# A nanobody against an Actinoplanes ATPase domain

The target is a histidine kinase/HSP90-like ATPase domain-containing protein from Actinoplanes, and the sequence here may be just one domain of it. The binder is a 113-residue nanobody.

Target sequence: MTPVLMRQWTIDDVHDLRILRAGLREEIVDADLFDPIAVVATEFATNVLRHGTPPATVRLLAEPGRLIVDVSDQDLVGEPQFGLRPRPMGEGGLGLFLVDTFAADCGWYRTERAKHTWASFPAPQ

Starting nanobody: QVQLQESGGGLVQAGGSLRLSCAASGNPRSFRVLGWYRQAPGKEREFVAAIPYDGNTAYADSVKGRFTISRDNAKNTVYLQMNSLKPEDTAVYYCASLIGDYWGQGTQVTVSS

This is the structural model for those sequences.
């Protein structure tokens, strides 16, 4: 079953991160579910702002038993910097420690128009 | 509004220990996930540790096994116990809300050789 889009945000700069978090609070009432999602979504969007090509498009997706955050940017040249391996501090991927702790799973994929980074979170049905 | 107030920084010799505290006040929903960042002169601010209201803590690799983050929810206070300190740990340490735009003013930690 294809995940269902709950909501989407366009992040052009750091001021939009406040709007993203407020929107996530509206969509996710359970604080124990909101907290990890907000941390990871902020890290993904910030990574695009610092190391990618804004704007970032943040999508909140739902499927049975989990929520997914999917963040894309316009960086068609750079290699994805996400994965399960840690990177030294001061290089790309500064949020890997947070993603490893707060998300159940994560990964990346590329489309013809964008690079996508995603993370999933267990959610009640 | 959330206010974050750090304390406990200072000068310590390599191999020593310090304990930082961060008292949070204001809207509790805005400081459910708290953490520590640090910034050494000429470097970007970097993640150190984070603690959710309930659940697993996160640590940067450079501090795992030496630093411990903990919290006392009754006091709205988070702590960073720093053991086996190294000169490379010298930095201004900032308390932060990871789910908001709130930062403390920072506390200086200096580790001498």
């Amino acid at each position: 079953m294809t995940p269902v889009l709950m909501r989407q945000w366009t992040i052009d700069d750091v001021h939009d991160l406040r709007i993203l978090r407020a929107g996530l609070r509206e969509e996710i009432v359970d604080a124990d579910l909101f907290d990890p999602i907000a941390v990871v979504a902020t890290e993904f969007a910030t990574n695009v702002l610092r190391h990618g090509t804004p704007p970032a498009t943040v999508r909140l997706l739902a499927e049975p038993g989990r929520l997914i955050v999917d963040v894309s940017d316009q960086d068609l040249v750079g290699e994805p910097q996400f994965g399960l391996r840690p990177r030294p501090m001061g290089e790309g991927g500064l949020g890997l420690f947070l993603v490893d702790t707060f998300a159940a799973d994560c990964g990346w994929y590329r489309t013809e128009r964008a690079k996508h980074t995603w993370a999933s979170f267990p959610a009640p049905q | 509004q959330v206010q974050l107030q750090e304390s406990g920084g200072g000068l310590v010799q390599a191999g020593g220990s310090l304990r930082l505290s961060c008292a949070a006040s204001g809207n509790p929903r805005s400081f459910r996930v708290l953490g520590w960042y640090r910034q050494a002169p000429g470097k970007e601010r970097e993640f150190v540790a984070a603690i959710p209201y309930d659940g697993n803590t996160a640590y940067a690799d450079s501090v795992k096994g030496r630093f411990t983050i903990s919290r006392d929810n009754a006091k709205n206070t988070v702590y960073l116990q720093m053991n086996s300190l190294k000169p490379e740990d010298t930095a201004v340490y900032y308390c932060a809300s990871l789910i908001g735009d709130y930062w403390g003013q920072g506390t200086q930690v200096t580790v001498s050789s």

The site is mostly helical. On the target, F34, P36, A38, V39, F97, L98 and F102 supply nonpolar surface, D32 and D35 carry negative charge, and R18, R21 and R25 carry positive charge. Numbering runs sequentially along each chain, with no antibody scheme, and both chains have an L98. Every structure and binding effect described here is computed, not measured.

## CDR3 and the edge of CDR2

Trial 1 changes the starting nanobody from A to V at position 58 and from I to F at position 99. Honestly, the prediction looks like a big step backward. Originally, A58 in CDR2 rests against target T101, and I99 in CDR3 lies against target F34 and A38. The mutant cannot be placed reliably on the target. Both replacements add bulk, so crowding is plausible, but either could be responsible.

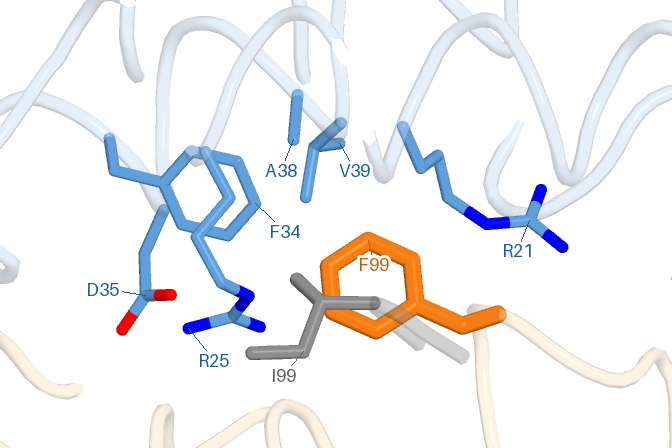
The I to F mutation at position 99 near target F34 and A38, with the old side chain gray, the new one orange and target residues blue. In every panel, a dashed line is a polar contact in that particular model; the description keeps to bonds found in a majority of the models.

Trial 2 pairs I to F at position 99 with D to E at position 101. If these mutations are made, the binder is predicted to bind far worse. Binder D101 forms salt bridges with target R18 and R21, and glutamate keeps that charge on a longer arm. Again no dependable pose emerges. The phenylalanine shared with trial 1 is a suspect, though it is never tested alone.

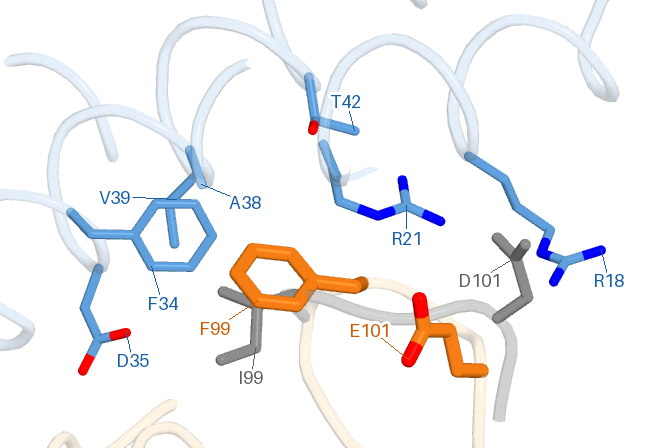
I to F at position 99 and D to E at position 101, with target R18, R21, F34 and A38.

## CDR2 beside target D32 and F102

Trial 3 changes the binder by D to N at position 54 and T to P at position 57. What follows is a predicted gain in binding. Binder D54 has no steady partner, whereas N54 sits against target D32 and hydrogen bonds to it. Position 57 only grazes target T101, before and after. Elsewhere, binder R29 settles against target R25, and binder V33 against target F102.

Replacing an acid with a hydrogen bond donor makes sense beside an aspartate, although the proline may also contribute by stiffening the loop. Both mutations are carried forward in what is now the best design so far.

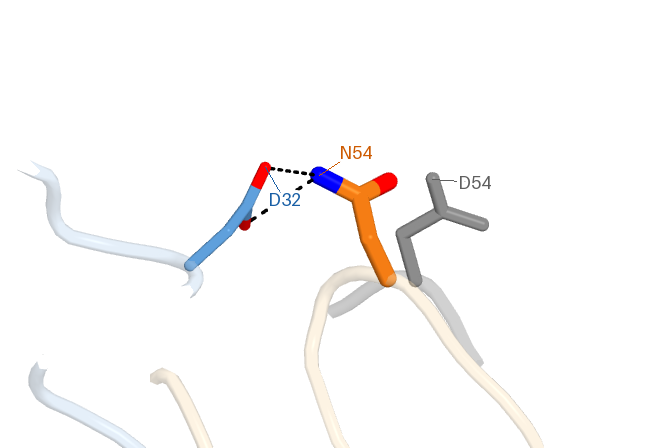
D to N at position 54, beside target D32.

Trial 4 makes P to Y at position 52. With this mutation, the binder may well bind far less avidly, according to the prediction. Binder P52 lies against target F102, and one might expect an aromatic ring to suit that neighbor. Yet the tyrosine variant finds no convincing placement, perhaps because the side chain is too long for the space. Proline stays.

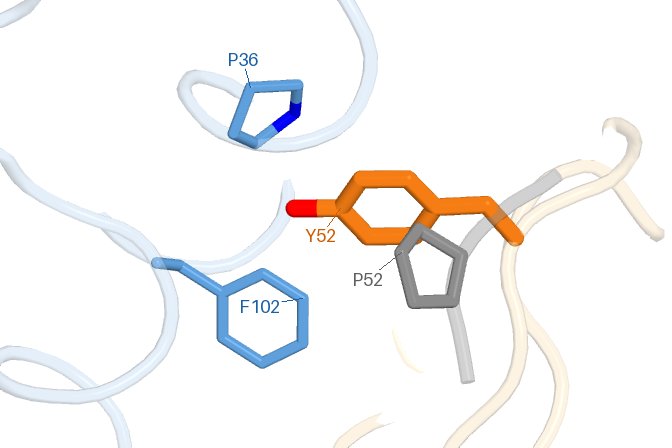
P to Y at position 52, with target P36 and F102.

Trial 5 makes P to H at position 52 and N to H at position 54. The pair is likely an improvement in predicted binding. Binder H52 keeps the contact with target F102 and also reaches target D35, to which it hydrogen bonds. Binder H54 preserves the hydrogen bond to target D32, with less close contact than asparagine had. The R29 and V33 contacts gained in trial 3 disappear, while framework E44 regains a salt bridge to target R50 seen in the starting design.

Histidine is shorter than tyrosine and can donate to a carboxylate, which may explain its fit at 52, but the two mutations cannot be credited separately. This becomes the best design so far.

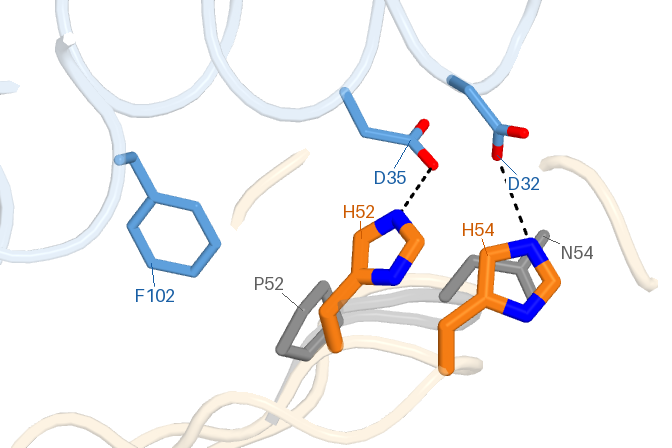
P to H at position 52 and N to H at position 54, with target D32, D35 and F102.

## CDR3 and CDR1 along the helices

Trial 6 makes L to I at position 98 and G to S at position 100. Adding these to the binder should make predicted binding much weaker. Binder L98 nestles against target V39 and L98, while binder G100 just brushes target R21. The mutant has no trustworthy pose. Isoleucine branches closer to the backbone and serine restricts the conformations open to glycine, so either could disturb this short loop.

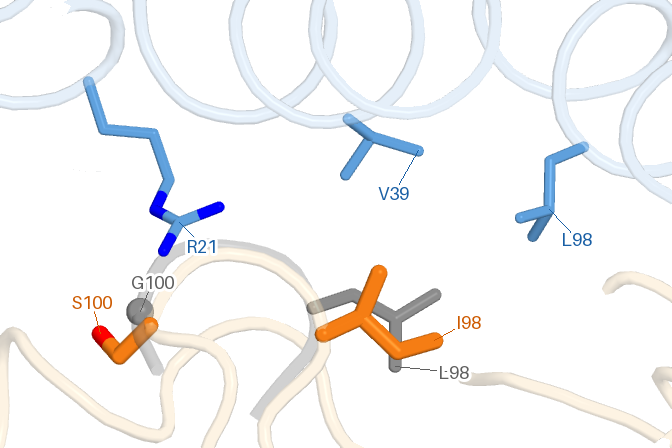
L to I at position 98 and G to S at position 100, with target R21, V39 and L98.

Trial 7 makes I to H at position 99 and D to N at position 101. This mutant looks like a large step backward in the modelling. In the best design so far, I99 touches target F34, D35 and A38, and D101 pairs with target R18. The variant cannot be positioned with confidence. It both puts a polar ring on a largely nonpolar patch and removes the charge facing an arginine, and either could be costly.

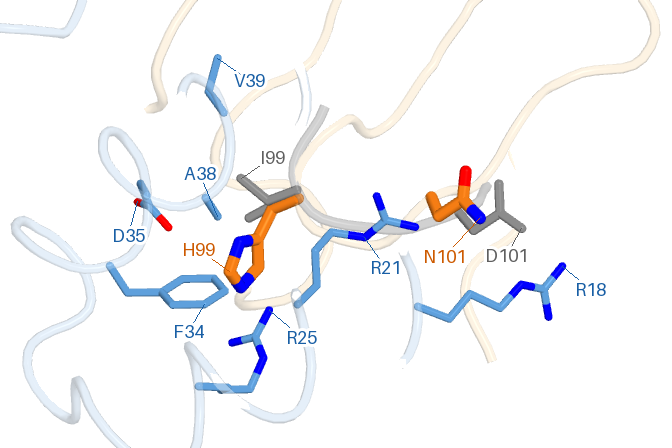
I to H at position 99 and D to N at position 101, laid onto the earlier design's pose, with target R18, F34, D35 and A38.

Trial 8 makes L to E at position 98 alone. If this mutation is made, the binder is expected to bind far worse. The leucine's contact with target V39 and L98 gives way to an unresolved pose. Burying a carboxylate against those aliphatic side chains would strip away its water without supplying a partner, which is the likely problem.

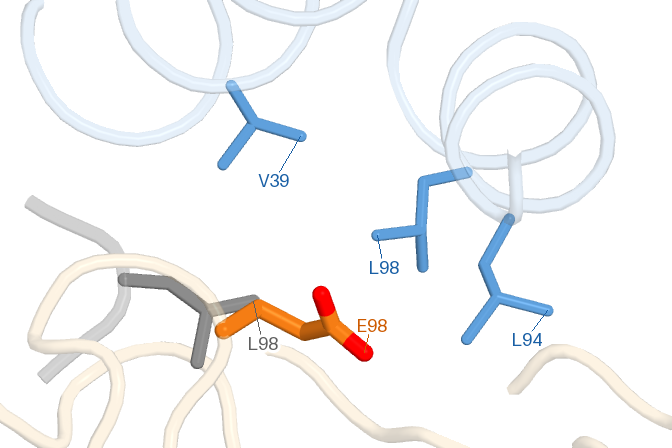
L to E at binder position 98, with target V39, L94 and L98.

Trial 9 changes the binder by R to N at position 32, in CDR1. The predicted result is severely impaired binding. Binder R32 lies along target A31 and D35 and forms salt bridges with D32 and D35. Asparagine still touches D35 and hydrogen bonds to it, but loses the salt bridges and the A31 contact. A short neutral donor appears to be a poor substitute for a long cation on this acidic patch.

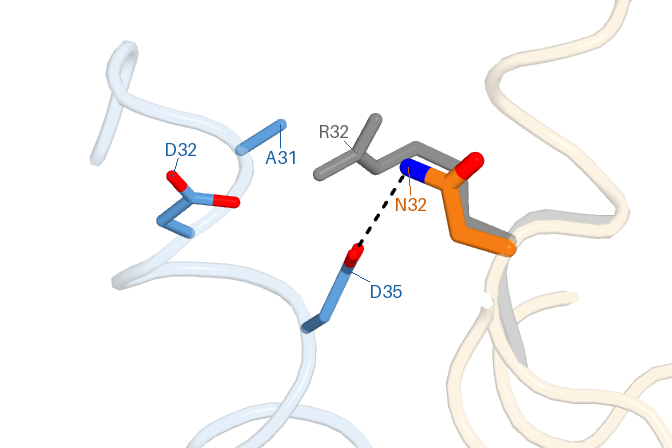
R to N at binder position 32, with target A31, D32 and D35.

Trial 10 makes L to M at position 98 and I to V at position 99. With these, the modelled binder may well hold the target far less tightly. The original pair covers target V39, L98, F34, D35 and A38, whereas the mutant settles on no reliable arrangement. Both replacements remain hydrophobic, so shape seems to matter here too, though the contacts do not reveal which change hurts.

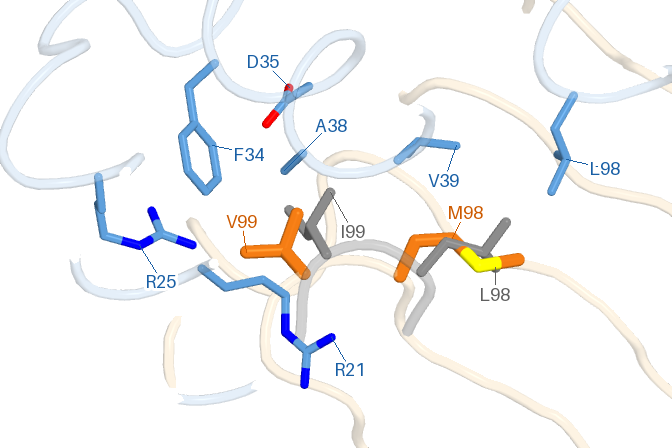
L to M at position 98 and I to V at position 99, laid onto the earlier design's pose, with target F34, A38, V39 and L98.

Trial 11 makes R to F at position 32 and D to E at position 101. The combination is likely a major setback for computed binding. Binder R32 ordinarily engages target D32 and D35, and binder D101 engages target R18, but no credible complex is found for the mutant. Phenylalanine cannot form the arginine's salt bridges, which fits trial 9. The glutamate's share remains unknown.

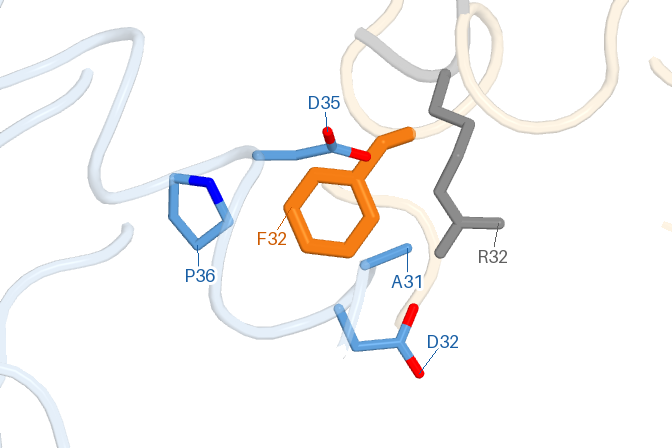
R to F at binder position 32, with target A31, D32, D35 and P36.

Trial 12 makes L to F at position 98 and I to N at position 99. Adding these should weaken predicted binding sharply. The pose becomes too uncertain to assign new contacts. A bulkier ring could crowd target V39 and L98, while asparagine offers little nonpolar surface to target F34 and A38.

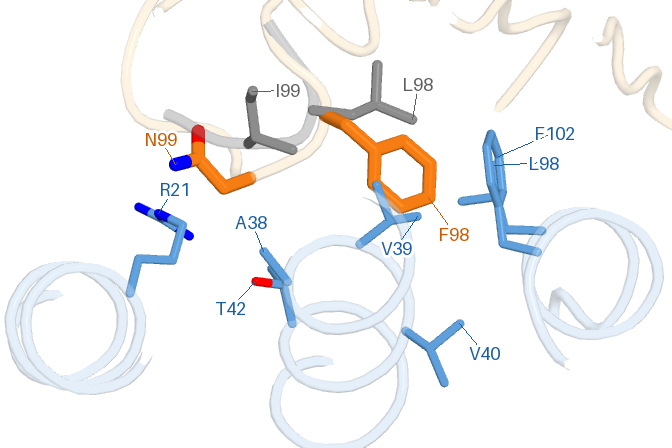
L to F at position 98 and I to N at position 99, laid onto the earlier design's pose, with target A38, V39 and L98.

Trial 13 makes R to H at position 29, in CDR1. Honestly, the prediction looks like a wash. Binder R29 sits near the like charge of target R25, and histidine makes only glancing contact with that residue. Easing the repulsion brings no clear benefit, perhaps because water already screens it. R29 is retained.

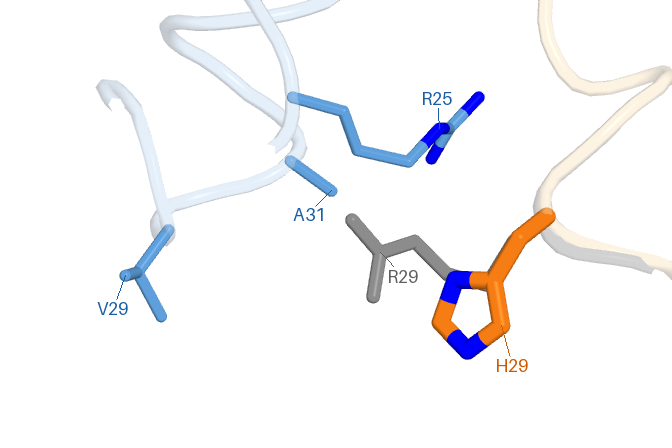
R to H at position 29, with target R25, V29 and A31.

## Around target T101, V39 and F102

Trial 14 makes N to H at position 56, in CDR2. If this mutation is made, the binder is predicted to bind much worse. Binder N56 hydrogen bonds to the backbone of target T101, and the histidine variant has no secure placement. A backbone partner has little freedom to adjust, so the ring may fail to reproduce the amide's geometry.

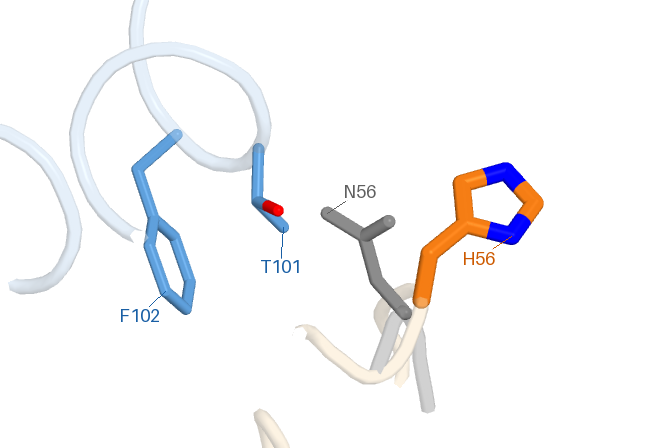
N to H at position 56, laid onto the earlier design's pose, with target T101 and F102.

Trial 15 changes the binder by L to P at position 98 and G to L at position 100. What follows is a steep drop in predicted binding, with no dependable pose. Proline constrains the backbone and probably cannot reach target V39 and L98 as leucine does. Meanwhile, a large side chain replaces the glycine skimming target R21. Either might distort CDR3.

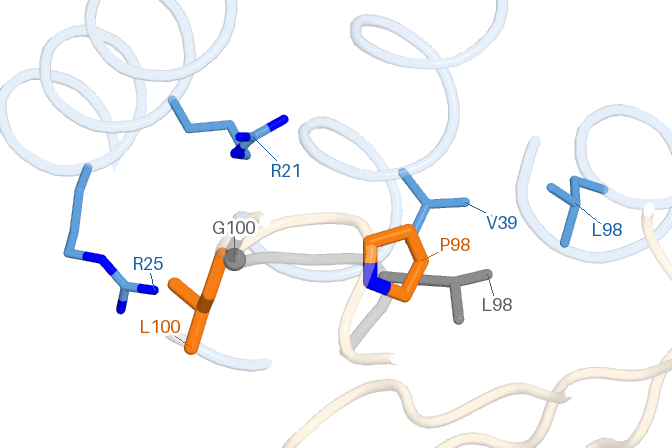
L to P at position 98 and G to L at position 100, laid onto the earlier design's pose, with target R21, V39 and L98.

Trial 16 makes H to L at position 52. With leucine there, the binder may well bind more avidly, the prediction suggests. Binder L52 gives up histidine's contact and hydrogen bond with target D35 and fits against target P36 and F102. Binder A58 now reaches F102 too, and the backbone of binder I99 hydrogen bonds to target R21. In exchange, I99 leaves target A38 and the E44 salt bridge to target R50 is lost.

The hydrogen bond at 52 is evidently dispensable. Taking proline, tyrosine, histidine and leucine together, this spot seems to favor a medium-sized side chain, preferably nonpolar. The leucine is kept.

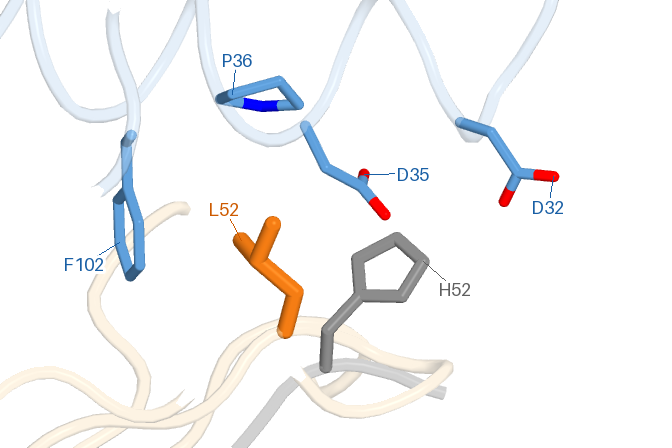
H to L at position 52, with target D32, D35, P36 and F102.

## The assembled interface

The best design overall comes from trial 16 and carries P to L at position 52, D to H at position 54 and T to P at position 57, all in CDR2. It is predicted to bind far better than the starting nanobody, with a confidently modelled interface.

Final nanobody: QVQLQESGGGLVQAGGSLRLSCAASGNPRSFRVLGWYRQAPGKEREFVAAILYHGNPAYADSVKGRFTISRDNAKNTVYLQMNSLKPEDTAVYYCASLIGDYWGQGTQVTVSS

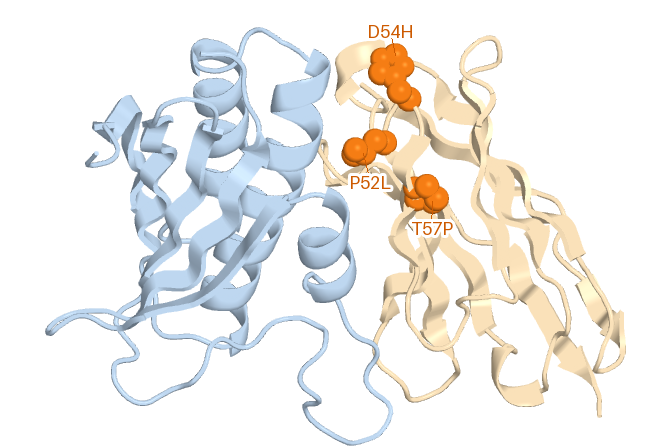
The whole final complex, with the target pale blue, the binder pale orange and the side chains that differ from the start as orange spheres.

## What this target wants from a binder

At the target's acidic patch, the predictions favor arginine at binder position 32, bridging to D32 and D35, and a hydrogen bond donor such as histidine or asparagine at 54, facing D32. Next door, they favor leucine at 52 against target P36 and F102. Proline at 57 accompanies a predicted gain but is never tested alone, and position 29 accepts arginine or histidine.

On the nonpolar surface, they favor keeping binder L98 against target V39 and L98, and binder I99 against target F34. Every variant that alters CDR3 fares far worse, although only glutamate at 98 is tested alone, so retaining I99, G100 and D101 is a cautious choice rather than a demonstrated need at each position. Binder F47, A58, A60 and D61 complete the interface around target L94, F97, L98, T101 and F102.

The clearest things to avoid, by these predictions, are a negative charge at binder position 98, loss of the arginine at 32, tyrosine at 52, and histidine in place of the asparagine at 56.